# Fitting a Small Protein to the Aromatic Face of a Nudix Hydrolase Domain

## The site and the starting binder

The target is a Nudix hydrolase domain-containing protein from Agrilactobacillus. Nudix enzymes typically hydrolyse nucleoside diphosphates linked to another group.

Target sequence: MAQRQLTLALIIQGNEVLLLNRYNKPYIGQWNGIGGKIEPGETPQAGIKREILEETQIPKTAYTLTDNGYMEWSVAGVYQNRIYLYTAYLAPDYPLKVPVSMREGLLNLFPLDWAMAKENYGVIADLKAVYPYMIAKEQHIFQTNFVGDELVTFNVQ

The site poses a mixed chemical problem. Much of it is greasy and aromatic: Y23, Y27, I28, W31, L106, F110 and W114 of the target all lie here. Acidic residues, including E104, E119 and D149, are set among them, and the loop through G29 exposes backbone that can hydrogen bond. A binder has to cover the greasy surface without leaving charges stranded.

The starting binder is a 92-residue miniprotein.

Starting design: MKIRAYPMNIFDGKNFNISATLEDENGNDHALILLVKDGKAKVYFFDPNPGTVKEIEIDVDEIQKILDDIDDDEEADEKLMESLIELYIEKQ

The two are predicted to dock like this:
């Protein structure tokens, strides 16, 4: 049971999504959502709020949070992680000063349609698989199995 | 060094970005990111060993010269990133 429990959030402002290109592996050079490991004794919701503050400096008072369930993430048929999923909605007028280099990586704001287009391998594949359910404010258990960037199997419960 | 360029994102009509993952001969990944905004171009180079980022401001005219020399739209993103790598090396 050496499974990691992680959090991942899409931060939405209007029709745009705030993404992070992290300075260290994994996924160097690709844009990803906000998140990370859940700390001992921490709930998933507390974890994602902490990660949002740490990685973006956006305080919890600036957004509303939707719980989208979790993903059981596999690579080549081998289960790896549980990833708790959230969508955070910023007010349209919240002042985002991007692009900006943060401690964890480079933050920037992108049109959602461009970011999540299936041909855009510049955004990690995990997000593209689940984002339609997330922006629809749905809560599910997702099961994903990837080989490289290719989603081989996908189930929604 | 292998280059995996990602689609250029153009927004606000004249601002754009492009990124790439660069795999060196030892299999280590780096990143090169160009952000052009408000007439300024910045290149970010991520070096995972030792885990640093370098930022270089580049004259937008230099970027335009690179774009003007690219005549193959199908591989334009990769050619742009190759040219940015060369320019980054020259400025070190």
């Amino acid at each position: 049971m050496a499974q990691r429990q992680l959090t991942l959030a899409l931060i939405i402002q209007g029709n745009e999504v705030l993404l992070l290109n992290r300075y260290n592996k994994p996924y160097i050079g690709q844009w990803n959502g906000i998140g990370g490991k859940i700390e001992p004794g921490e709930t998933p919701q507390a974890g994602i709020k902490r990660e949002i503050l740490e990685e973006t400096q956006i305080p919890k008072t600036a957004y509303t949070l939707t719980d989208n369930g979790y993903m059981e993430w596999s690579v080549a048929g081998v289960y790896q992680n549980r990833i708790y999923l959230y969508t955070a909605y910023l007010a349209p007028d919240y002042p985002l000063k991007v692009p900006v280099s943060m401690r964890e990586g480079l933050l920037n704001l992108f049109p959602l349609d461009w970011a999540m287009a299936k041909e855009n391998y510049g955004v990690i594949a995990d997000l593209k698989a689940v984002y339609p359910y997330m922006i629809a404010k749905e809560q599910h258990i997702f099961q994903t199995n990837f080989v490289g960037d290719e989603l081989v199997t996908f189930n929604v419960q | 060094m292998k280059i995996r360029a990602y689609p250029m994102n153009i927004f606000d009509g004249k601002n754009f970005n492009i990124s790439a993952t660069l795999e060196d001969e030892n299999g280590n990944d780096h990143a090169l990111i160009l952000l052009v905004k408000d007439g300024k171009a910045k290149v970010y180079f991520f070096d995972p060993n030792p885990g640093t980022v370098k930022e270089i401001e580049i004259d937008v005219d230099e970027i335009q010269k690179i774009l003007d020399d690219i005549d193959d739209d199908e591989e334009a993103d990769e050619k742009l990133m190759e040219s940015l790598i060369e320019l980054y090396i020259e400025k070190q």

It meets the target mostly through its first five strands and the loop after strand 1. Binder R4 forms a salt bridge with target D149, Y6 lies against G29 and Q30, and S19 hydrogen bonds to the backbone of G29. Farther along, I33, L35 and Y44 cover L106, while F46 and V53 rest on Y23.

Both the structures and the effects of the changes are computed, inferred from how a structure prediction model judges the interface; nothing here is measured. Each round alters the best design so far, called the template.

## Strand 2, opposite F110

Round 1 makes a single change, N17K, in the middle of the binder's strand 2. It is predicted to impair binding severely, and the template stays as it was. In the template, N17 packs against target F110. With lysine there, the model finds no placement it trusts, so there are no new contacts to compare. A likely reason is that a positive charge is costly to bury against a greasy aromatic ring.

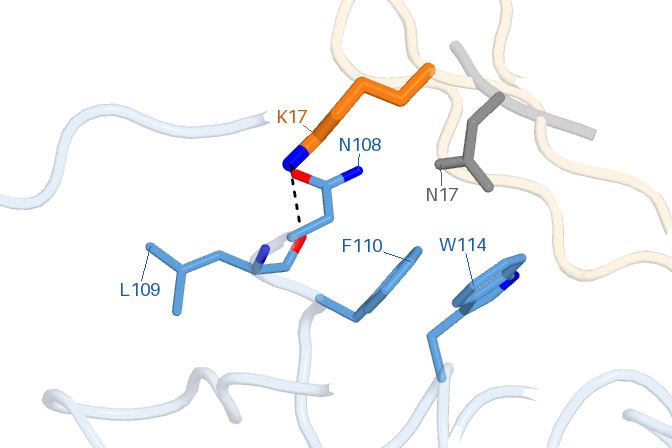
N17K, with the old side chain in gray, the new one in orange and target residues N108, L109, F110 and W114 in blue. In every panel, a dashed line is a polar contact in that particular model; the text goes by what most predictions agree on, which may be fewer bonds.

## Strands 1, 3 and 4, from D149 to Y23

Round 2 combines R4D on strand 1, A31W on strand 3 and F46Y on strand 4. Together they are predicted to impair binding, so none is kept. W31 of the binder reaches more of the target than alanine did, touching Y23 and L106 as well as I28, and Y46 still packs on Y23. D4, however, has lost the salt bridge with D149, and the whole binder shifts. Placing one acid near another is a plausible cause, though the three changes cannot be separated.

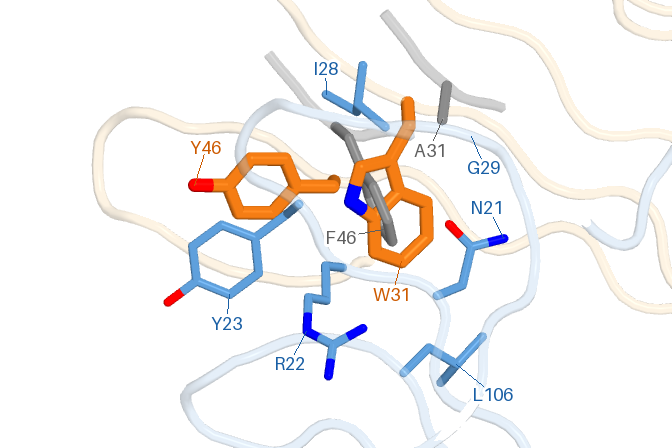
A31W and F46Y, with target residues N21, R22, Y23, I28, G29 and L106.

Round 3 joins R4K, M8K, I33W and F46V. The predicted effect is a severe loss of binding, and the template is again unchanged. The model gives no trustworthy placement, so the fate of each contact is unknown. What was at stake is clearer: R4's salt bridge with D149, I33's packing on N21 and L106, and F46's packing on Y23. M8 had only grazed W114. The contacts cannot say which change does the harm.

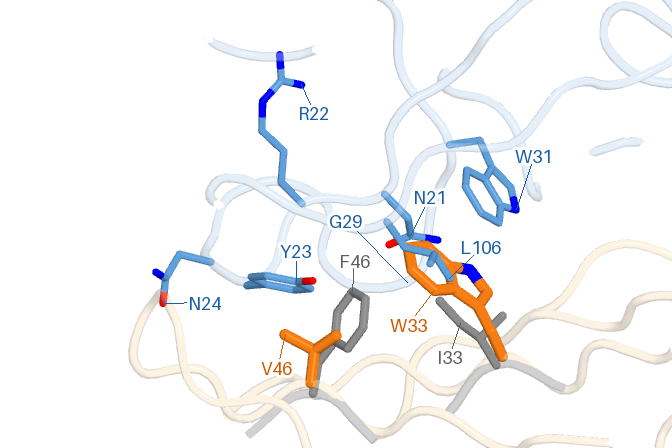
I33W and F46V, laid onto the earlier design's pose, with target residues N21, R22, Y23, N24, G29, W31 and L106.

Round 4 brings together N9P in the loop after strand 1, F46M on strand 4 and G51K in the loop before strand 5. This set is predicted to improve binding, and all three changes enter the template. P9 gives up N9's packing on W114 and merely brushes E119. M46 spreads over N21, Y23, G105 and L106, where phenylalanine had met only Y23. K51, replacing a glycine with no steady contact, packs on Y23 and forms a salt bridge with E104. Nearby, L35 gains F110, Y44 gains P99 and V53 gains S101, while I33 loses L106. The new pairing of opposite charges probably helps, but no variant isolates it.

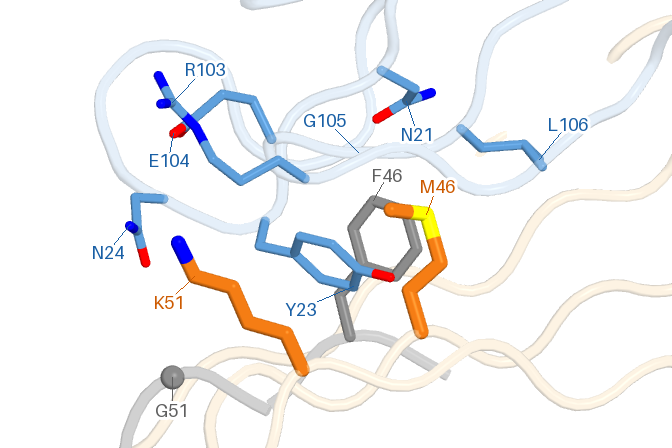
F46M and G51K, with target residues N21, Y23, N24, R103, E104, G105 and L106.

## Around W114 and Y121

Round 5 changes R4S, F16I and N17I. The trio is predicted to impair binding, and the template holds. S4 cannot replace the charge that paired with D149. I16 loses a slight touch on W114. At position 17, the template's asparagine hydrogen bonds to W31 and packs on W31 and W114; isoleucine packs on F110 and W114 instead. M8, P9 and F11 gain contacts around W114 and N120, but L35 loses F110. The missing salt bridge may weigh most, though the grouping leaves that open.

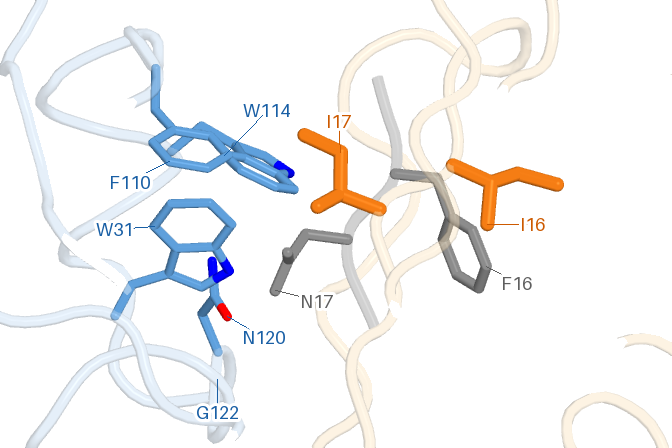
N17I and F16I, with target residues W31, F110, W114, N120 and G122.

Round 6 tests R4H, Y6T and L35I, a combination predicted to impair binding severely. The template is kept. H4 makes no steady contact. T6 retains Q30 but loses G29 and Y121, which the tyrosine had also covered. I35 keeps W31 and F110, trading P99 for W114. The binder shifts, and although P9, N15 and N17 pick up contacts, D29 leaves I28 and V53 leaves Y23. Threonine is probably too small to cover what tyrosine did, but its share of the loss is unknown.

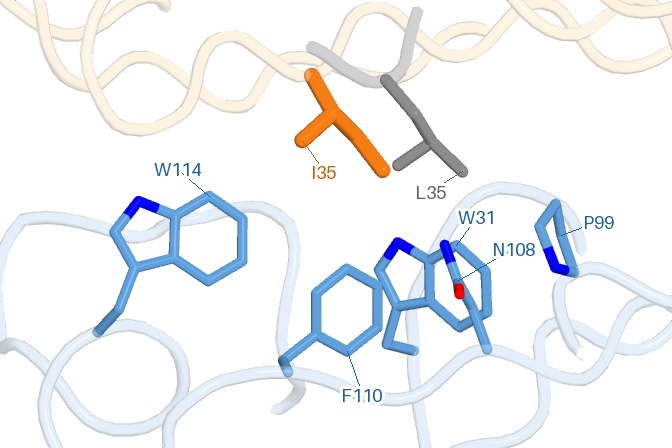
L35I, with target residues W31, P99, N108, F110 and W114.

Round 7 pairs two loop changes, P7I and I10V, with T52F on strand 5. Binding is predicted to suffer severely, so the changes are dropped. P7 had packed on Y121; I7 only skims E119. V10 loses the contact I10 made with E119, perhaps because it is shorter. F52, like T52, stays at the margin of Y23. These are modest differences, and they do not fully explain so large a drop.

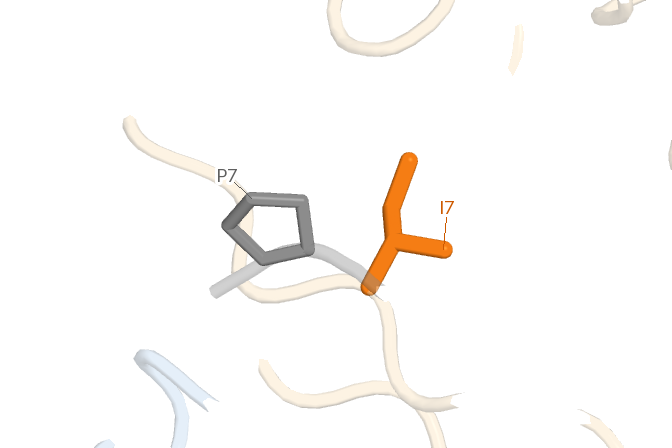
P7I, with the old binder laid onto the new pose; no target residue is close enough to be drawn.

Round 8 alters three strands with Y6M, F16H and I33V. It is predicted to impair binding, and the template carries on unaltered. M6 has no steady contact, where Y6 packed on G29, Q30 and Y121. H16 loses the faint touch on W114. V33 meets L106 in place of N21 and W31. L35 gains N108, but R4 loses its salt bridge with D149. Methionine is greasy but not aromatic, which may matter at position 6, although the other changes blur the picture.

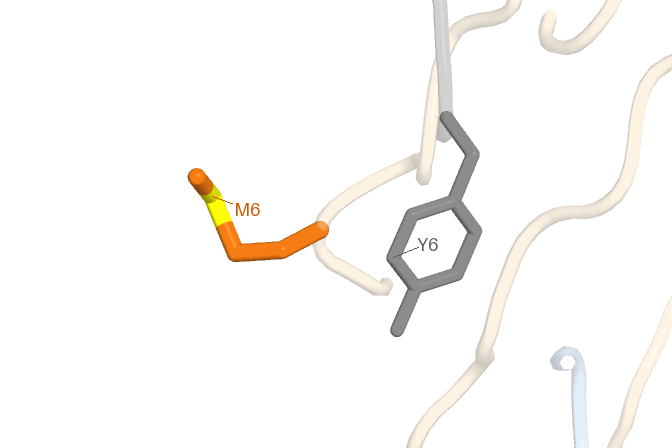
Y6M, with the old binder laid onto the new pose; no target residue is close enough to be drawn.

Round 9 is P7Y alone, in the loop beside Y121. Predicted binding is impaired, and P7 remains. An aromatic side chain might be expected to stack on the target's tyrosine, yet Y7 only grazes Y121, where proline packs properly. The larger side chain may simply not fit the space proline fills.

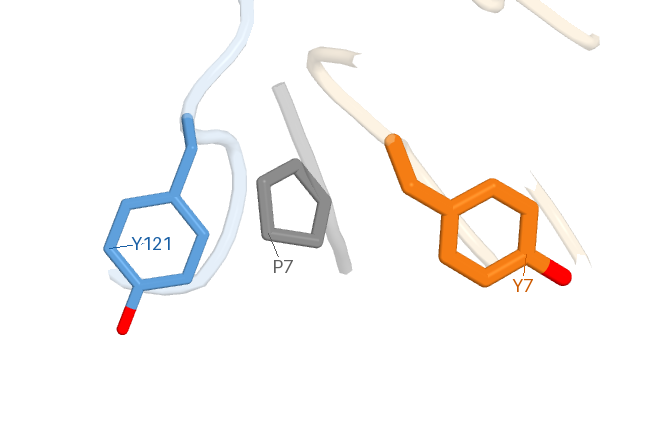
P7Y, with target residue Y121.

## Strand 2 and position 6, around the G29 loop

Round 10 makes one change, T21R, on strand 2. It is predicted to improve binding, and R21 joins the template. Arginine keeps threonine's packing on I28 but sits close to K25, a like charge that should count against it. Elsewhere, M8 gains N120, and P9 gains packing on E119 and a hydrogen bond from its backbone to W114. The contacts do not show how position 21 brings about those distant gains, so the reason stays open.

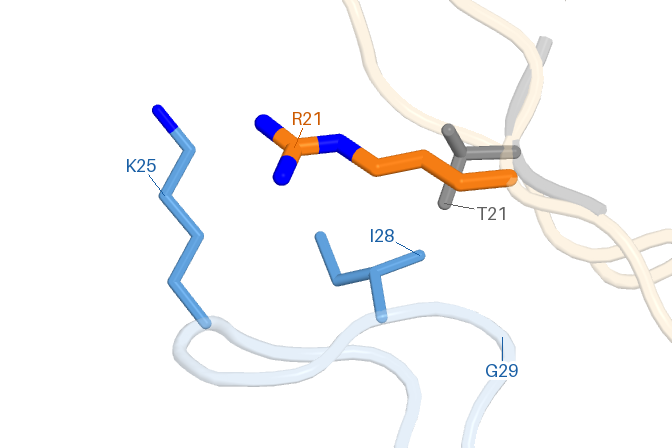
T21R, with target residues K25, I28 and G29.

Round 11 changes Y6K by itself. Binding is predicted to be severely impaired, and Y6 stays. The lysine just touches Y121 and no longer covers G29 or Q30. Other contacts go too: R4's salt bridge with D149, the backbone pairing between P7 and Y121, and M8's packing on W114. I10 and N17 gain some contacts, without making up the deficit. Lysine probably fails here because it lacks the tyrosine's broad aromatic face.

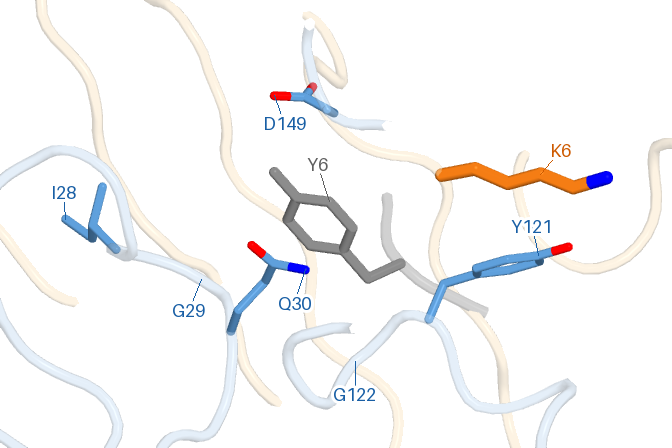
Y6K, with target residues I28, G29, Q30, Y121, G122 and D149.

Round 12 sets F11V, H30F and Y44F together. Predicted binding is about the same, and the template is left alone. V11 keeps W114 but loses P111. F30 still only brushes I28, as H30 did. F44 holds P99 and L106 just as Y44 does, which suggests the tyrosine's hydroxyl matters little for this packing. P48 gains Y23. Small gains and losses could be cancelling out.

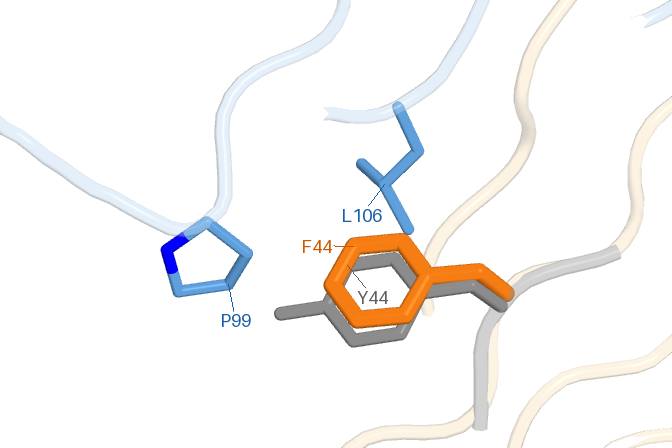
Y44F, with target residues P99 and L106.

Round 13 is S19N, on strand 2. It leaves predicted binding roughly level, and S19 is retained. Asparagine's side chain still hydrogen bonds to the backbone of G29, and it adds packing on W31. N17 also gains a hydrogen bond to W31 and packing on F110. Both residues are polar and can make the key hydrogen bond, which may be why the swap is tolerated; the extra contacts bring no clear predicted benefit.

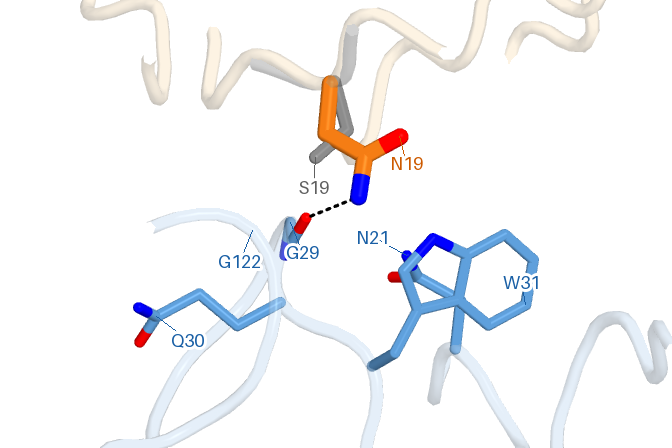
S19N, with target residues N21, G29, Q30, W31 and G122.

Round 14 returns to strand 1 with Y6R. The prediction is a severe loss of binding, so Y6 is kept once more. R6 forms a salt bridge with D149, pairs with the backbone of G122 and still packs on Q30. It gives up G29 and Y121, however, while P7 loses Y121 and P9 loses both W114 and E119. The new charge pairing evidently does not make up for the lost aromatic packing.

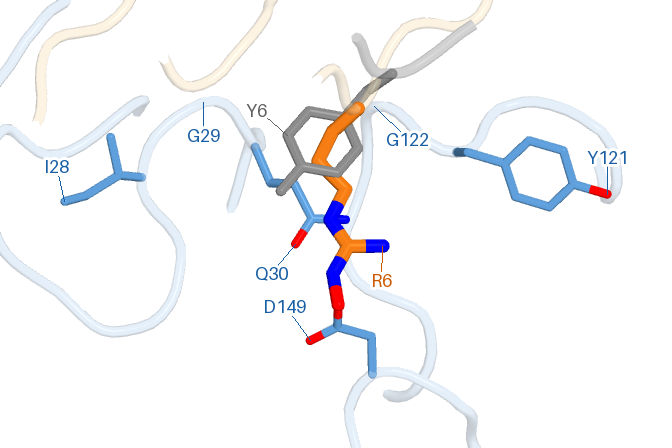
Y6R, with target residues I28, G29, Q30, Y121, G122 and D149.

## Strands 1, 3 and 4 together, and the loop at Y121

Round 15 combines Y6F, D29Y, H30N and M46L. The set is predicted to improve binding, and all four changes enter the template. F6 remains on G29 and Q30 and adds D149, though it leaves Y121. Y29 keeps the packing on I28 but gives up D29's salt bridge with K25. N30 only brushes I28, as before, and L46 holds N21, Y23 and L106 without G105. R21 now forms a salt bridge with D149 and hydrogen bonds to the backbone of I28, and P48 reaches Y23. R21's new contacts are a likely contributor, but the four changes share the credit.

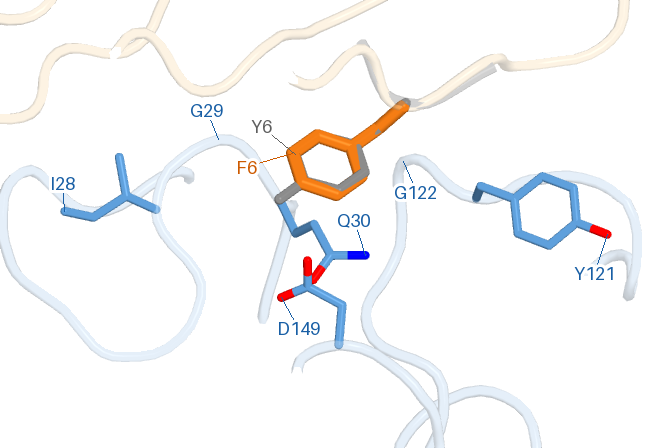
Y6F, with target residues I28, G29, Q30, Y121, G122 and D149.

Round 16 is P7F alone. It is predicted to impair binding, and P7 stays. F7 preserves the backbone pairing with Y121 but not the side-chain packing. F6 moves onto Y121, while P9 loses its packing on W114. As with tyrosine here, the bulkier ring may crowd a spot that suits proline.

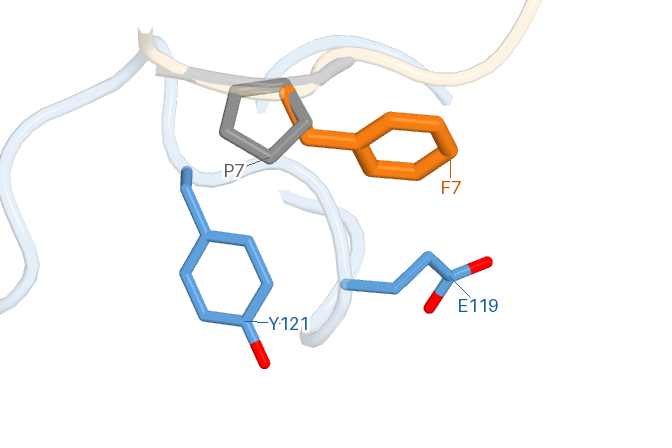
P7F, with target residues E119 and Y121.

## The whole interface

The best design is the template from round 15. It carries Y6F, N9P, T21R, D29Y, H30N, M46L (by way of F46M) and G51K, and is predicted to bind far better than the start.

Final design: MKIRAFPMPIFDGKNFNISARLEDENGNYNALILLVKDGKAKVYFLDPNPKTVKEIEIDVDEIQKILDDIDDDEEADEKLMESLIELYIEKQ

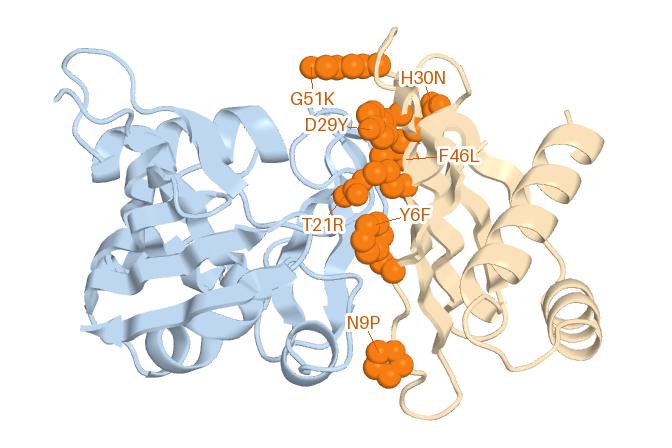
The whole final complex, with the target in pale blue, the binder in pale orange and the side chains that differ from the start as orange spheres.

## What this target wants from a binder

The predictions favor a flat aromatic side chain at position 6, over G29 and Q30. Lysine and arginine, each tested alone, are severely unfavorable; threonine and methionine appear only in losing sets, and phenylalanine in a winning one. Position 7 favors proline against Y121: tyrosine and phenylalanine each fall short alone, and isoleucine does so in company.

Charge pays where it meets its opposite without displacing greasy packing. Arginine at 21 is favored on its own and later pairs with D149. Lysine at 51, facing E104, belongs to an improving set. R4 also pairs with D149, and every set that replaces it does worse, though never in isolation.

Over Y23 and L106, position 46 seems to suit a flexible greasy side chain, methionine or leucine, but both arrived with other changes. I33 and L35 are best left alone on similarly mixed evidence. At position 17, lysine is clearly disfavored, and asparagine remains the safer choice. Position 19 needs a small polar side chain for the backbone of G29, and serine or asparagine will do.

What to avoid, then, is a charge pressed against F110, a charge in place of the aromatic at position 6, and bulk in place of proline at position 7.